# Mutations in a minibinder against sporulation protein YqfC

The target is sporulation protein YqfC from Bacillota.

Target sequence: MKKKPKEALAKGLSLPRDVVFGDFIITLTGNEQVMIENYKGILSYEENQIVVQGNHVVLRIVGTNLVIQYYSMEIMKVTGEITRLEYA

Starting binder: MILEFDRIGDILYANVDAYYETDEQFQEAYNQAIKFAKPQVHKVERVILTIRNDYEEVKYDYTRDEVLLIN

In silico complex, binder last:
């Protein structure tokens, strides 16, 4: 059974953040996985760069073959070949 | 909502666990899943999208090109 809704209510990938007041929590496992908590949303998603909005800073994840493998209200997991993490 | 993506061979499996009771809430989960899937489809030929809550499970079987054309 298929549902194929045609309309979106909201643009963007932001989650409600009214119960989370902390800075990013970033857990890098080797150079192939990073877990991010306390994010407000995703500003850009490309295979070579994922840009994540936080409370006061923006996190840029740079690499190759980057994918968001897991995404919830609390945790995002990015996999791929990660070469640089930086704040902007 | 929980989105999880697994690529196995030429198939991208997109799994969504969501809390929805209205068509509007379902549409939001669907739209987010498609938005997150699009950057990942360049290496696959097929996308299997599963959206479920506590009561039902809805599956879609798309080609890569079909996913890229969804607005």
């Amino acid at each position: 059974m298929k549902k194929k809704p045609k309309e979106a209510l909201a643009k963007g990938l932001s989650l409600p953040r009214d119960v989370v007041f902390g800075d990013f929590i970033i857990t890098l496992t080797g150079n192939e996985q990073v877990m991010i908590e306390n994010y407000k949303g995703i500003l850009s998603y490309e295979e070579n760069q994922i840009v994540v909005q936080g409370n006061h800073v923006v996190l840029r994840i740079v690499g190759t073959n980057l994918v968001i493998q897991y995404y919830s209200m609390e945790i995002m997991k990015v996999t791929g070949e990660i070469t640089r993490l930086e704040y902007a | 909502m929980i989105l999880e993506f697994d690529r196995i061979g030429d198939i991208l499996y997109a799994n969504v666990d969501a809390y929805y009771e209205t068509d509007e809430q379902f549409q939001e989960a669907y739209n987010q899943a498609i938005k997150f899937a699009k950057p990942q489809v360049h290496k696959v030929e097929r996308v299997i999208l599963t959206i479920r809550n506590d009561y039902e499970e809805v599956k879609y079987d798309y080609t890569r090109d079909e996913v890229l054309l969804i607005n």

All structures and binding effects here come from computed models of the complex, not from measurements.

## L3I and F36V

What happens when the binder's L3 becomes isoleucine and its F36 becomes valine?

Computed binding goes down, so the starting design remains the reference. There, L3 in the binder's first strand pairs its backbone with target Y71 and rests against it, while F36 in the first helix meets target I42, I68 and Y71. The variant has no reliable pose, but valine may be too short to fill that hydrophobic patch.

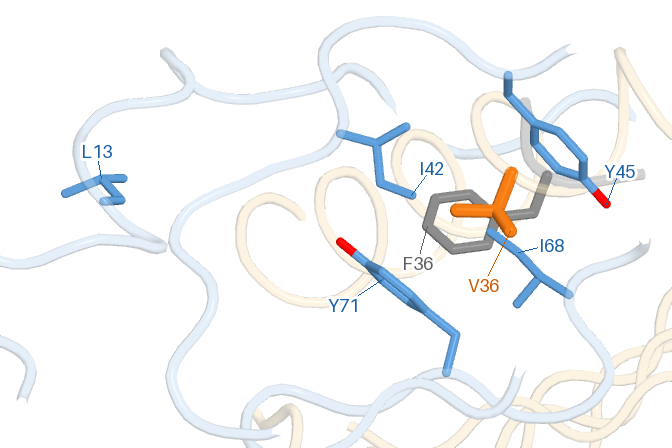
F36V near target L13, I42, Y45, I68 and Y71, with the old side chain gray, the new one orange and target residues blue. These views use one predicted model apiece and draw its polar contacts as dashes; the text follows the consensus of the predictions, so the two can differ.

## F5D and N31I

How does the binder fare with F5D and N31I?

The pair is predicted to be very harmful. In the reference, binder F5 shares a backbone hydrogen bond with target Q69, and helix residue N31 only grazes target A8. Aspartate is a poor strand former and may unsettle the pairing, though the variant cannot be placed with confidence.

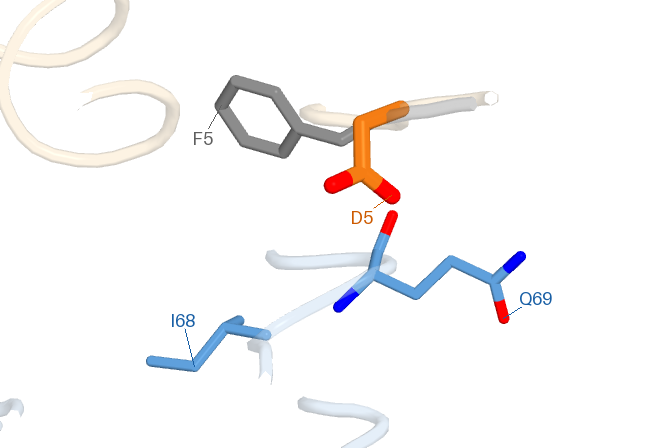
F5D, laid onto the reference pose, beside target I68 and Q69.

## M1F and Q40I

What comes of combining M1F with Q40I?

Computed binding drops. Binder M1 hardly touches the target, but Q40, in a binder loop, hydrogen-bonds to target Y45 and the backbone of target I68 while lying against target V67. Isoleucine's side chain cannot form those bonds, a plausible cause, although the new pose is uncertain.

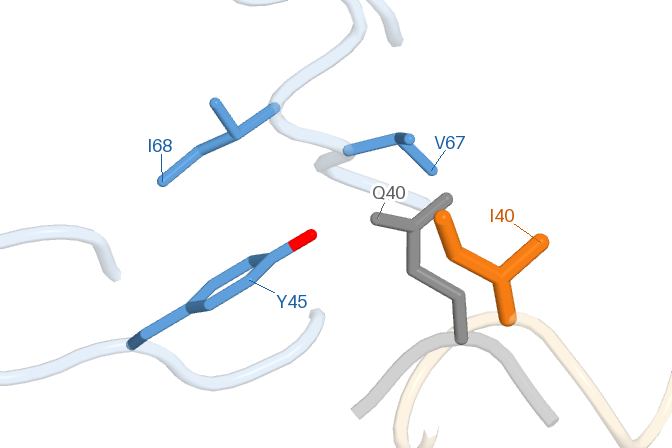
Q40I with target Y45, V67 and I68.

## Q27R and F36L

What do Q27R and F36L do in the binder's first helix?

Together they are predicted to be helpful, and this variant becomes the reference. Binder Q27 contacts target P5, K6 and E7, whereas R27 finds no lasting partner. The pose shifts: binder L36 sits against target Y45 and Y71, and binder Q32 gains packing and a hydrogen bond with that same Y71. Leucine may let the helix settle better, but neither mutation is tested alone.

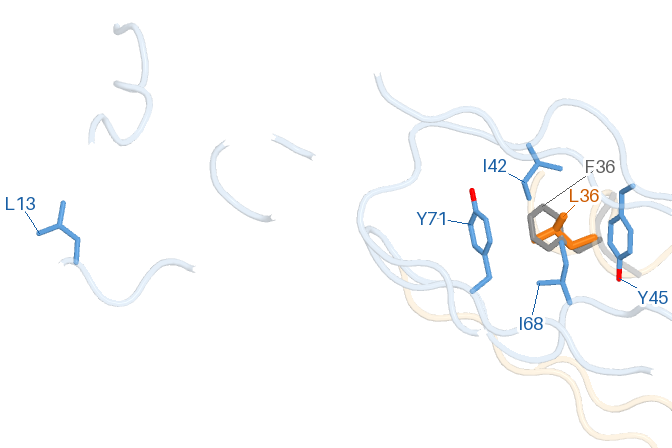
F36L among target L13, I42, Y45, I68 and Y71.

## L3M and Q40F

How does this reference respond to L3M and Q40F?

Computed binding goes down sharply, and no dependable pose emerges. Methionine could in principle keep binder L3's backbone bond to target Y71, but phenylalanine cannot replace binder Q40's hydrogen bonds to target Y45 and I68. Losing the glutamine is again a likely cause.

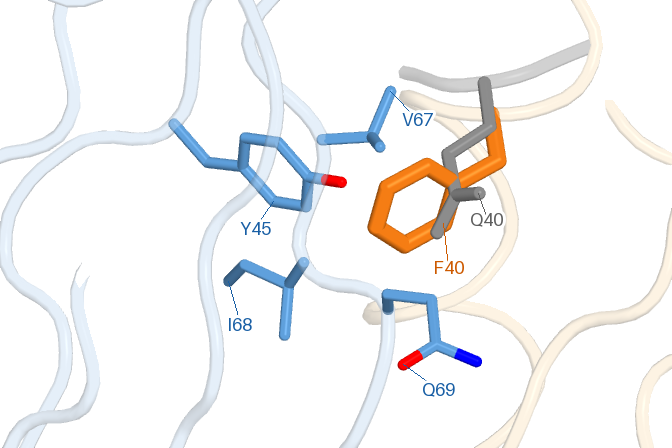
Q40F, laid onto the reference pose, with target Y45, V67, I68 and Q69.

## L3I and Q32T

What if L3I is paired with Q32T?

Computed binding goes up, and both mutations join the reference. Binder I3 keeps the backbone bond to target Y71 and adds packing against it, while binder T32 gives up glutamine's hydrogen bond but still touches that tyrosine. Isoleucine's branched side chain suits a strand, which may contribute. The earlier loss with L3I may therefore reflect F36V or the different background.

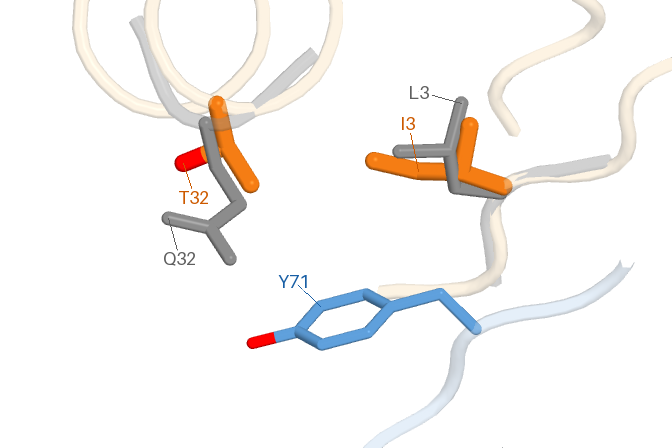
L3I and Q32T around target Y71.

## I2Y

What is the effect of I2Y alone in the binder's first strand?

It is predicted to be harmful. The tyrosine keeps isoleucine's contact with target Y70 and also reaches target S72, but binder E4 and F5 each lose a hydrogen bond to target Q69. The larger ring seems to gain its contact at the expense of the rest of the strand.

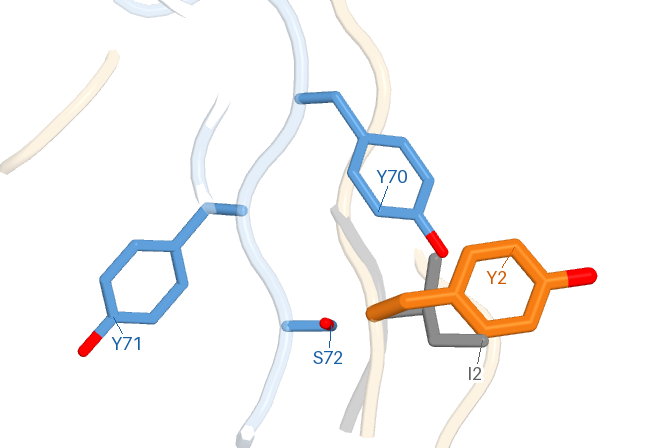
I2Y beside target Y70, Y71 and S72.

## F5Y and L36F

Where do F5Y and the reversal L36F lead?

They send computed binding far down, leaving no trustworthy pose. In the reference, binder F5 lies against target Q69 and bonds to it through the backbone, and binder L36 meets target Y45 and Y71. Both replacements add bulk and may crowd the fit, but their effects cannot be separated.

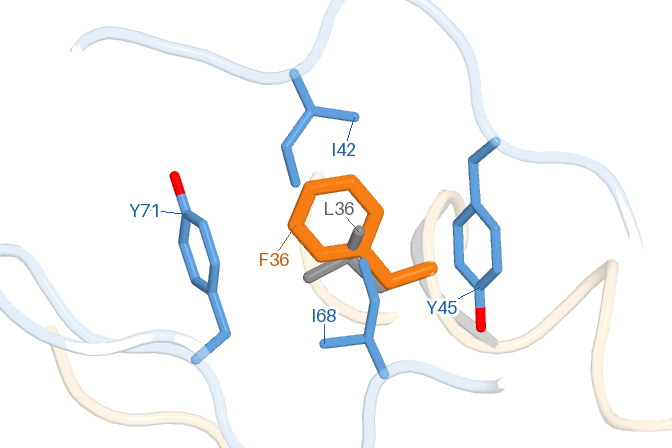
L36F with target I42, Y45, I68 and Y71.

## M1N and F5T

How do the polar replacements M1N and F5T perform?

This variant is predicted to be very harmful, and its placement is unresolved. Binder M1 only brushes target Y71, S72 and M73, so suspicion falls on binder F5, the partner of target Q69. Threonine generally suits strands, which suggests that the phenyl ring itself matters.

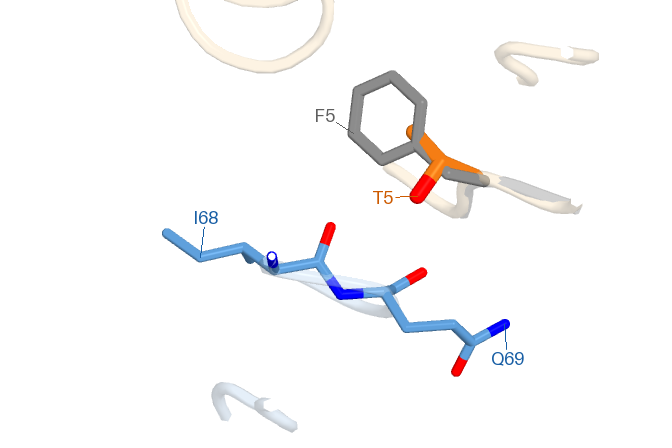
F5T, laid onto the reference pose, near target I68 and Q69.

## I2A and F5Y

What happens when I2A accompanies F5Y?

Computed binding falls steeply. Alanine removes most of the side chain that binder I2 rests on target Y70, and tyrosine adds a hydroxyl to the ring beside target Q69. Either could disturb the strand, but there is no reliable pose to show how.

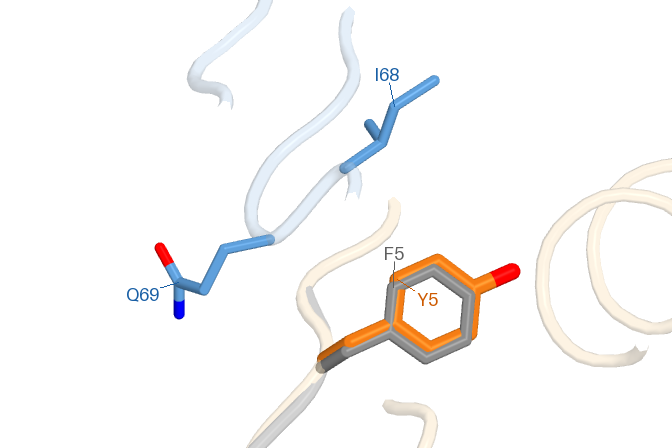
F5Y, laid onto the reference pose, next to target I68 and Q69.

## P39Y

What does P39Y do in the loop after the binder's first helix?

The mutation is predicted to be harmful. Tyrosine touches target Y45 as proline does, but the binder moves, and its E4 and F5 each lose a hydrogen bond to target Q69. Proline's rigidity may help keep the wider interface aligned.

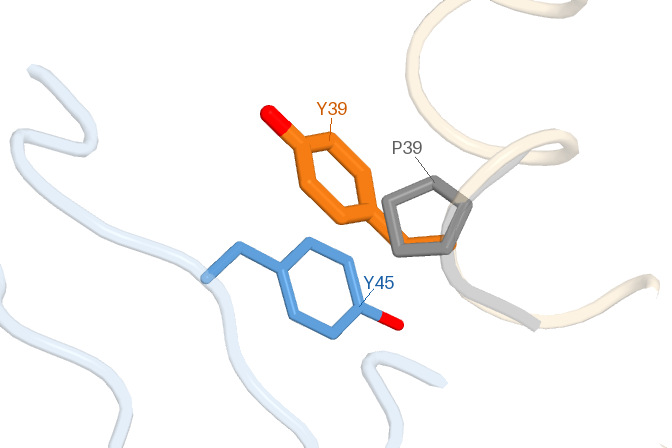
P39Y against target Y45, with the old binder laid onto the new pose.

## E4D and F5Y

How do the neighboring mutations E4D and F5Y work out?

Computed binding goes down. Binder E4 hydrogen-bonds to target Q69 and leans on target Y70, whereas the shorter D4 scarcely reaches Q69. Binder Y5 keeps the backbone pairing and packing with target Q69 but lacks F5's additional bond to it. Lost reach may explain part of the decline.

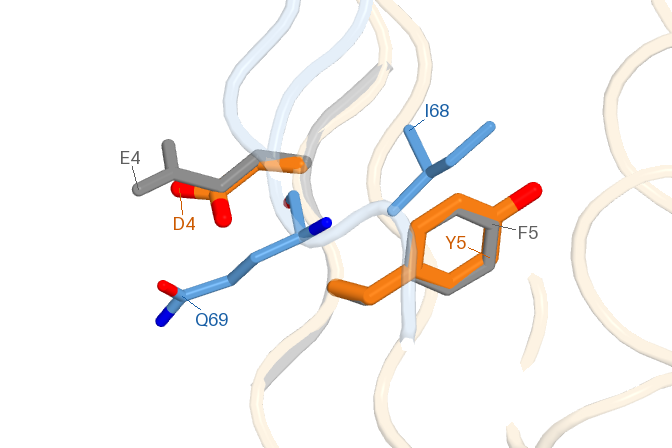
F5Y and E4D near target I68 and Q69, with the old binder laid onto the new pose.

## F5N and H42K

What follows from F5N together with H42K?

The combination is predicted to be very harmful and yields no convincing pose. It removes both the binder's ring beside target Q69 and its loop histidine, which hydrogen-bonds to target E47. Lysine could still pair with that glutamate, so F5N seems the likelier cause.

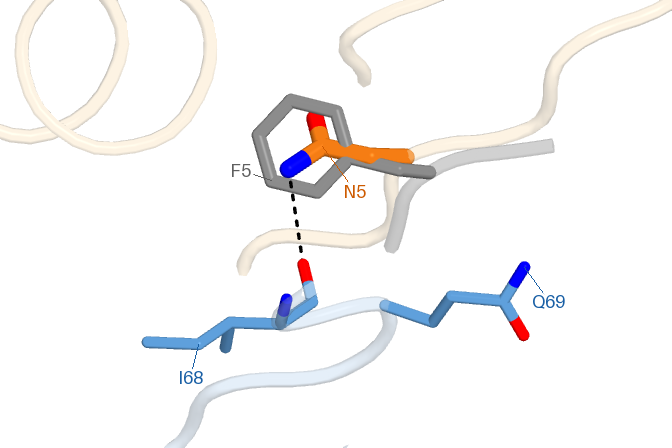
F5N beside target I68 and Q69.

## I3V and K43I

How does the binder take I3V and K43I?

Its computed binding declines. Binder V3 preserves isoleucine's backbone bond and packing with target Y71, but I43 in the binder's loop loses lysine's hydrogen bond to target N65. Binder E4 also lets go of target Q69, so the loss may lie in these polar contacts.

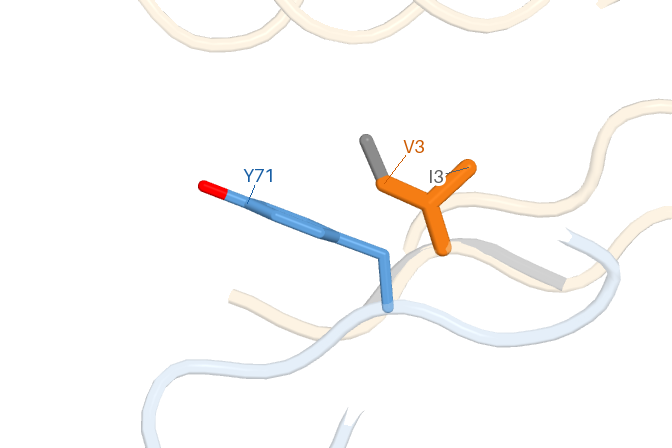
I3V against target Y71.

## M1E and R27Q

What about M1E with the reversal R27Q?

They are predicted to be harmful. Binder position 1 skims target Y71, S72 and M73 either way, and position 27 has no stable contact before or after, so local contacts do not explain the result. The pose does shift, and binder E4 loses its bond to target Q69.

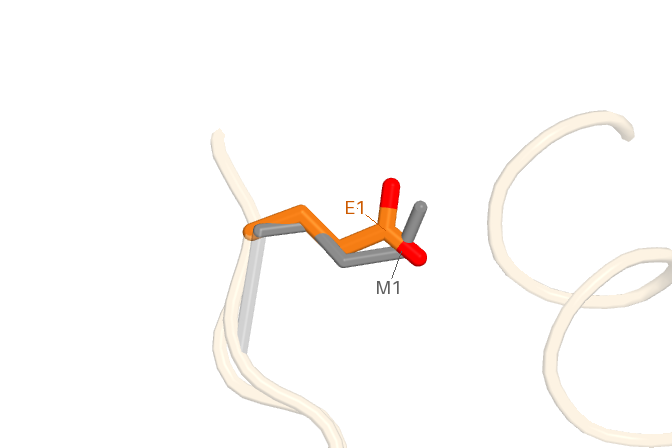
M1E, with the old binder laid onto the new pose and no target residue close enough to draw.

## E45D and L69G

What is the result of E45D in a binder loop and L69G in its second helix?

The pair is predicted to be harmless, with computed binding about level, and the reference stays as it is. Neither position engages the target steadily in either design, which probably explains the tolerance.

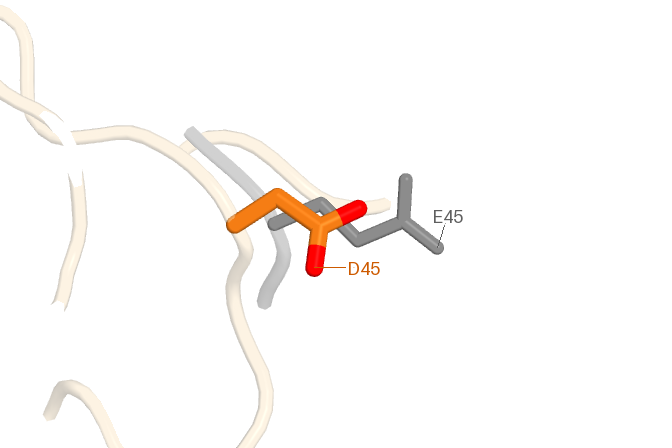
E45D, with no target residue close enough to draw.

## K35F

What does K35F do in the binder's first helix?

Computed binding goes up, and the mutation is kept. Lysine has no lasting target contact, whereas phenylalanine lies against target I42 and Y45. Binder L36 next door also gains contact with target I68. The ring appears to extend the helix's nonpolar face over this hydrophobic patch.

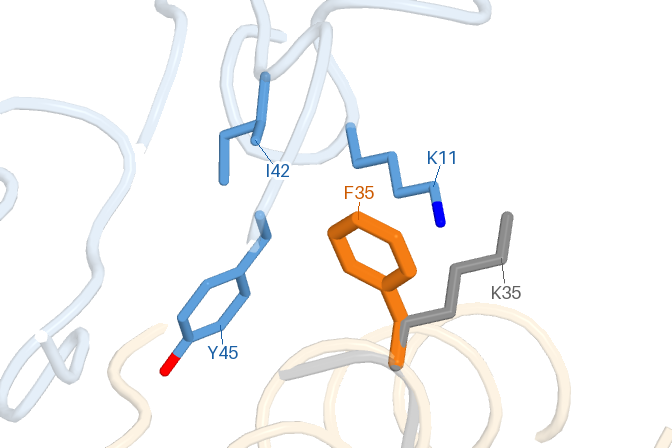
K35F with target K11, I42 and Y45, the old binder laid onto the new pose.

## The best design and what the predictions favor

The best design carries L3I, Q27R, Q32T, K35F and F36L. Its computed binding is far above that of the starting binder, and its interface is modelled with confidence.

Final binder: MIIEFDRIGDILYANVDAYYETDEQFREAYNTAIFLAKPQVHKVERVILTIRNDYEEVKYDYTRDEVLLIN

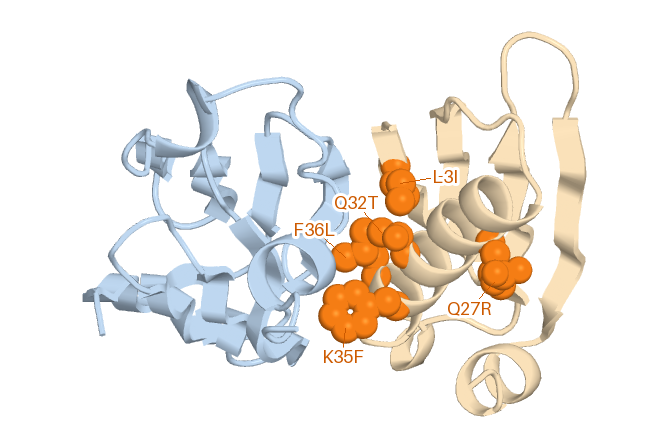
The final complex, with the target pale blue, the binder pale orange and side chains that differ from the start as orange spheres.

The predictions favor a binder strand that pairs with target Q69 and Y71 through the backbones of F5 and I3, while binder I2 and E4 rest on target Y70. Isoleucine does better than tyrosine at position 2. Every variant that replaces binder F5 fares worse, though each also carries a second mutation.

On the binder's helix, they favor hydrophobic cover for target I42, Y45, I68 and Y71: an aromatic ring at 35 and leucine at 36, with T32 beside target Y71. In the following loop, they favor proline at 39, glutamine at 40 to hydrogen-bond with target Y45 and the I68 backbone, and lysine at 43 to reach target N65.

The changes to avoid in the binder, judging mostly from paired mutations, are small polar residues at 5, hydrophobic replacements at 40 or 43, and tyrosines at 2, 5 or 39, which tend to loosen the strand's predicted hold on target Q69.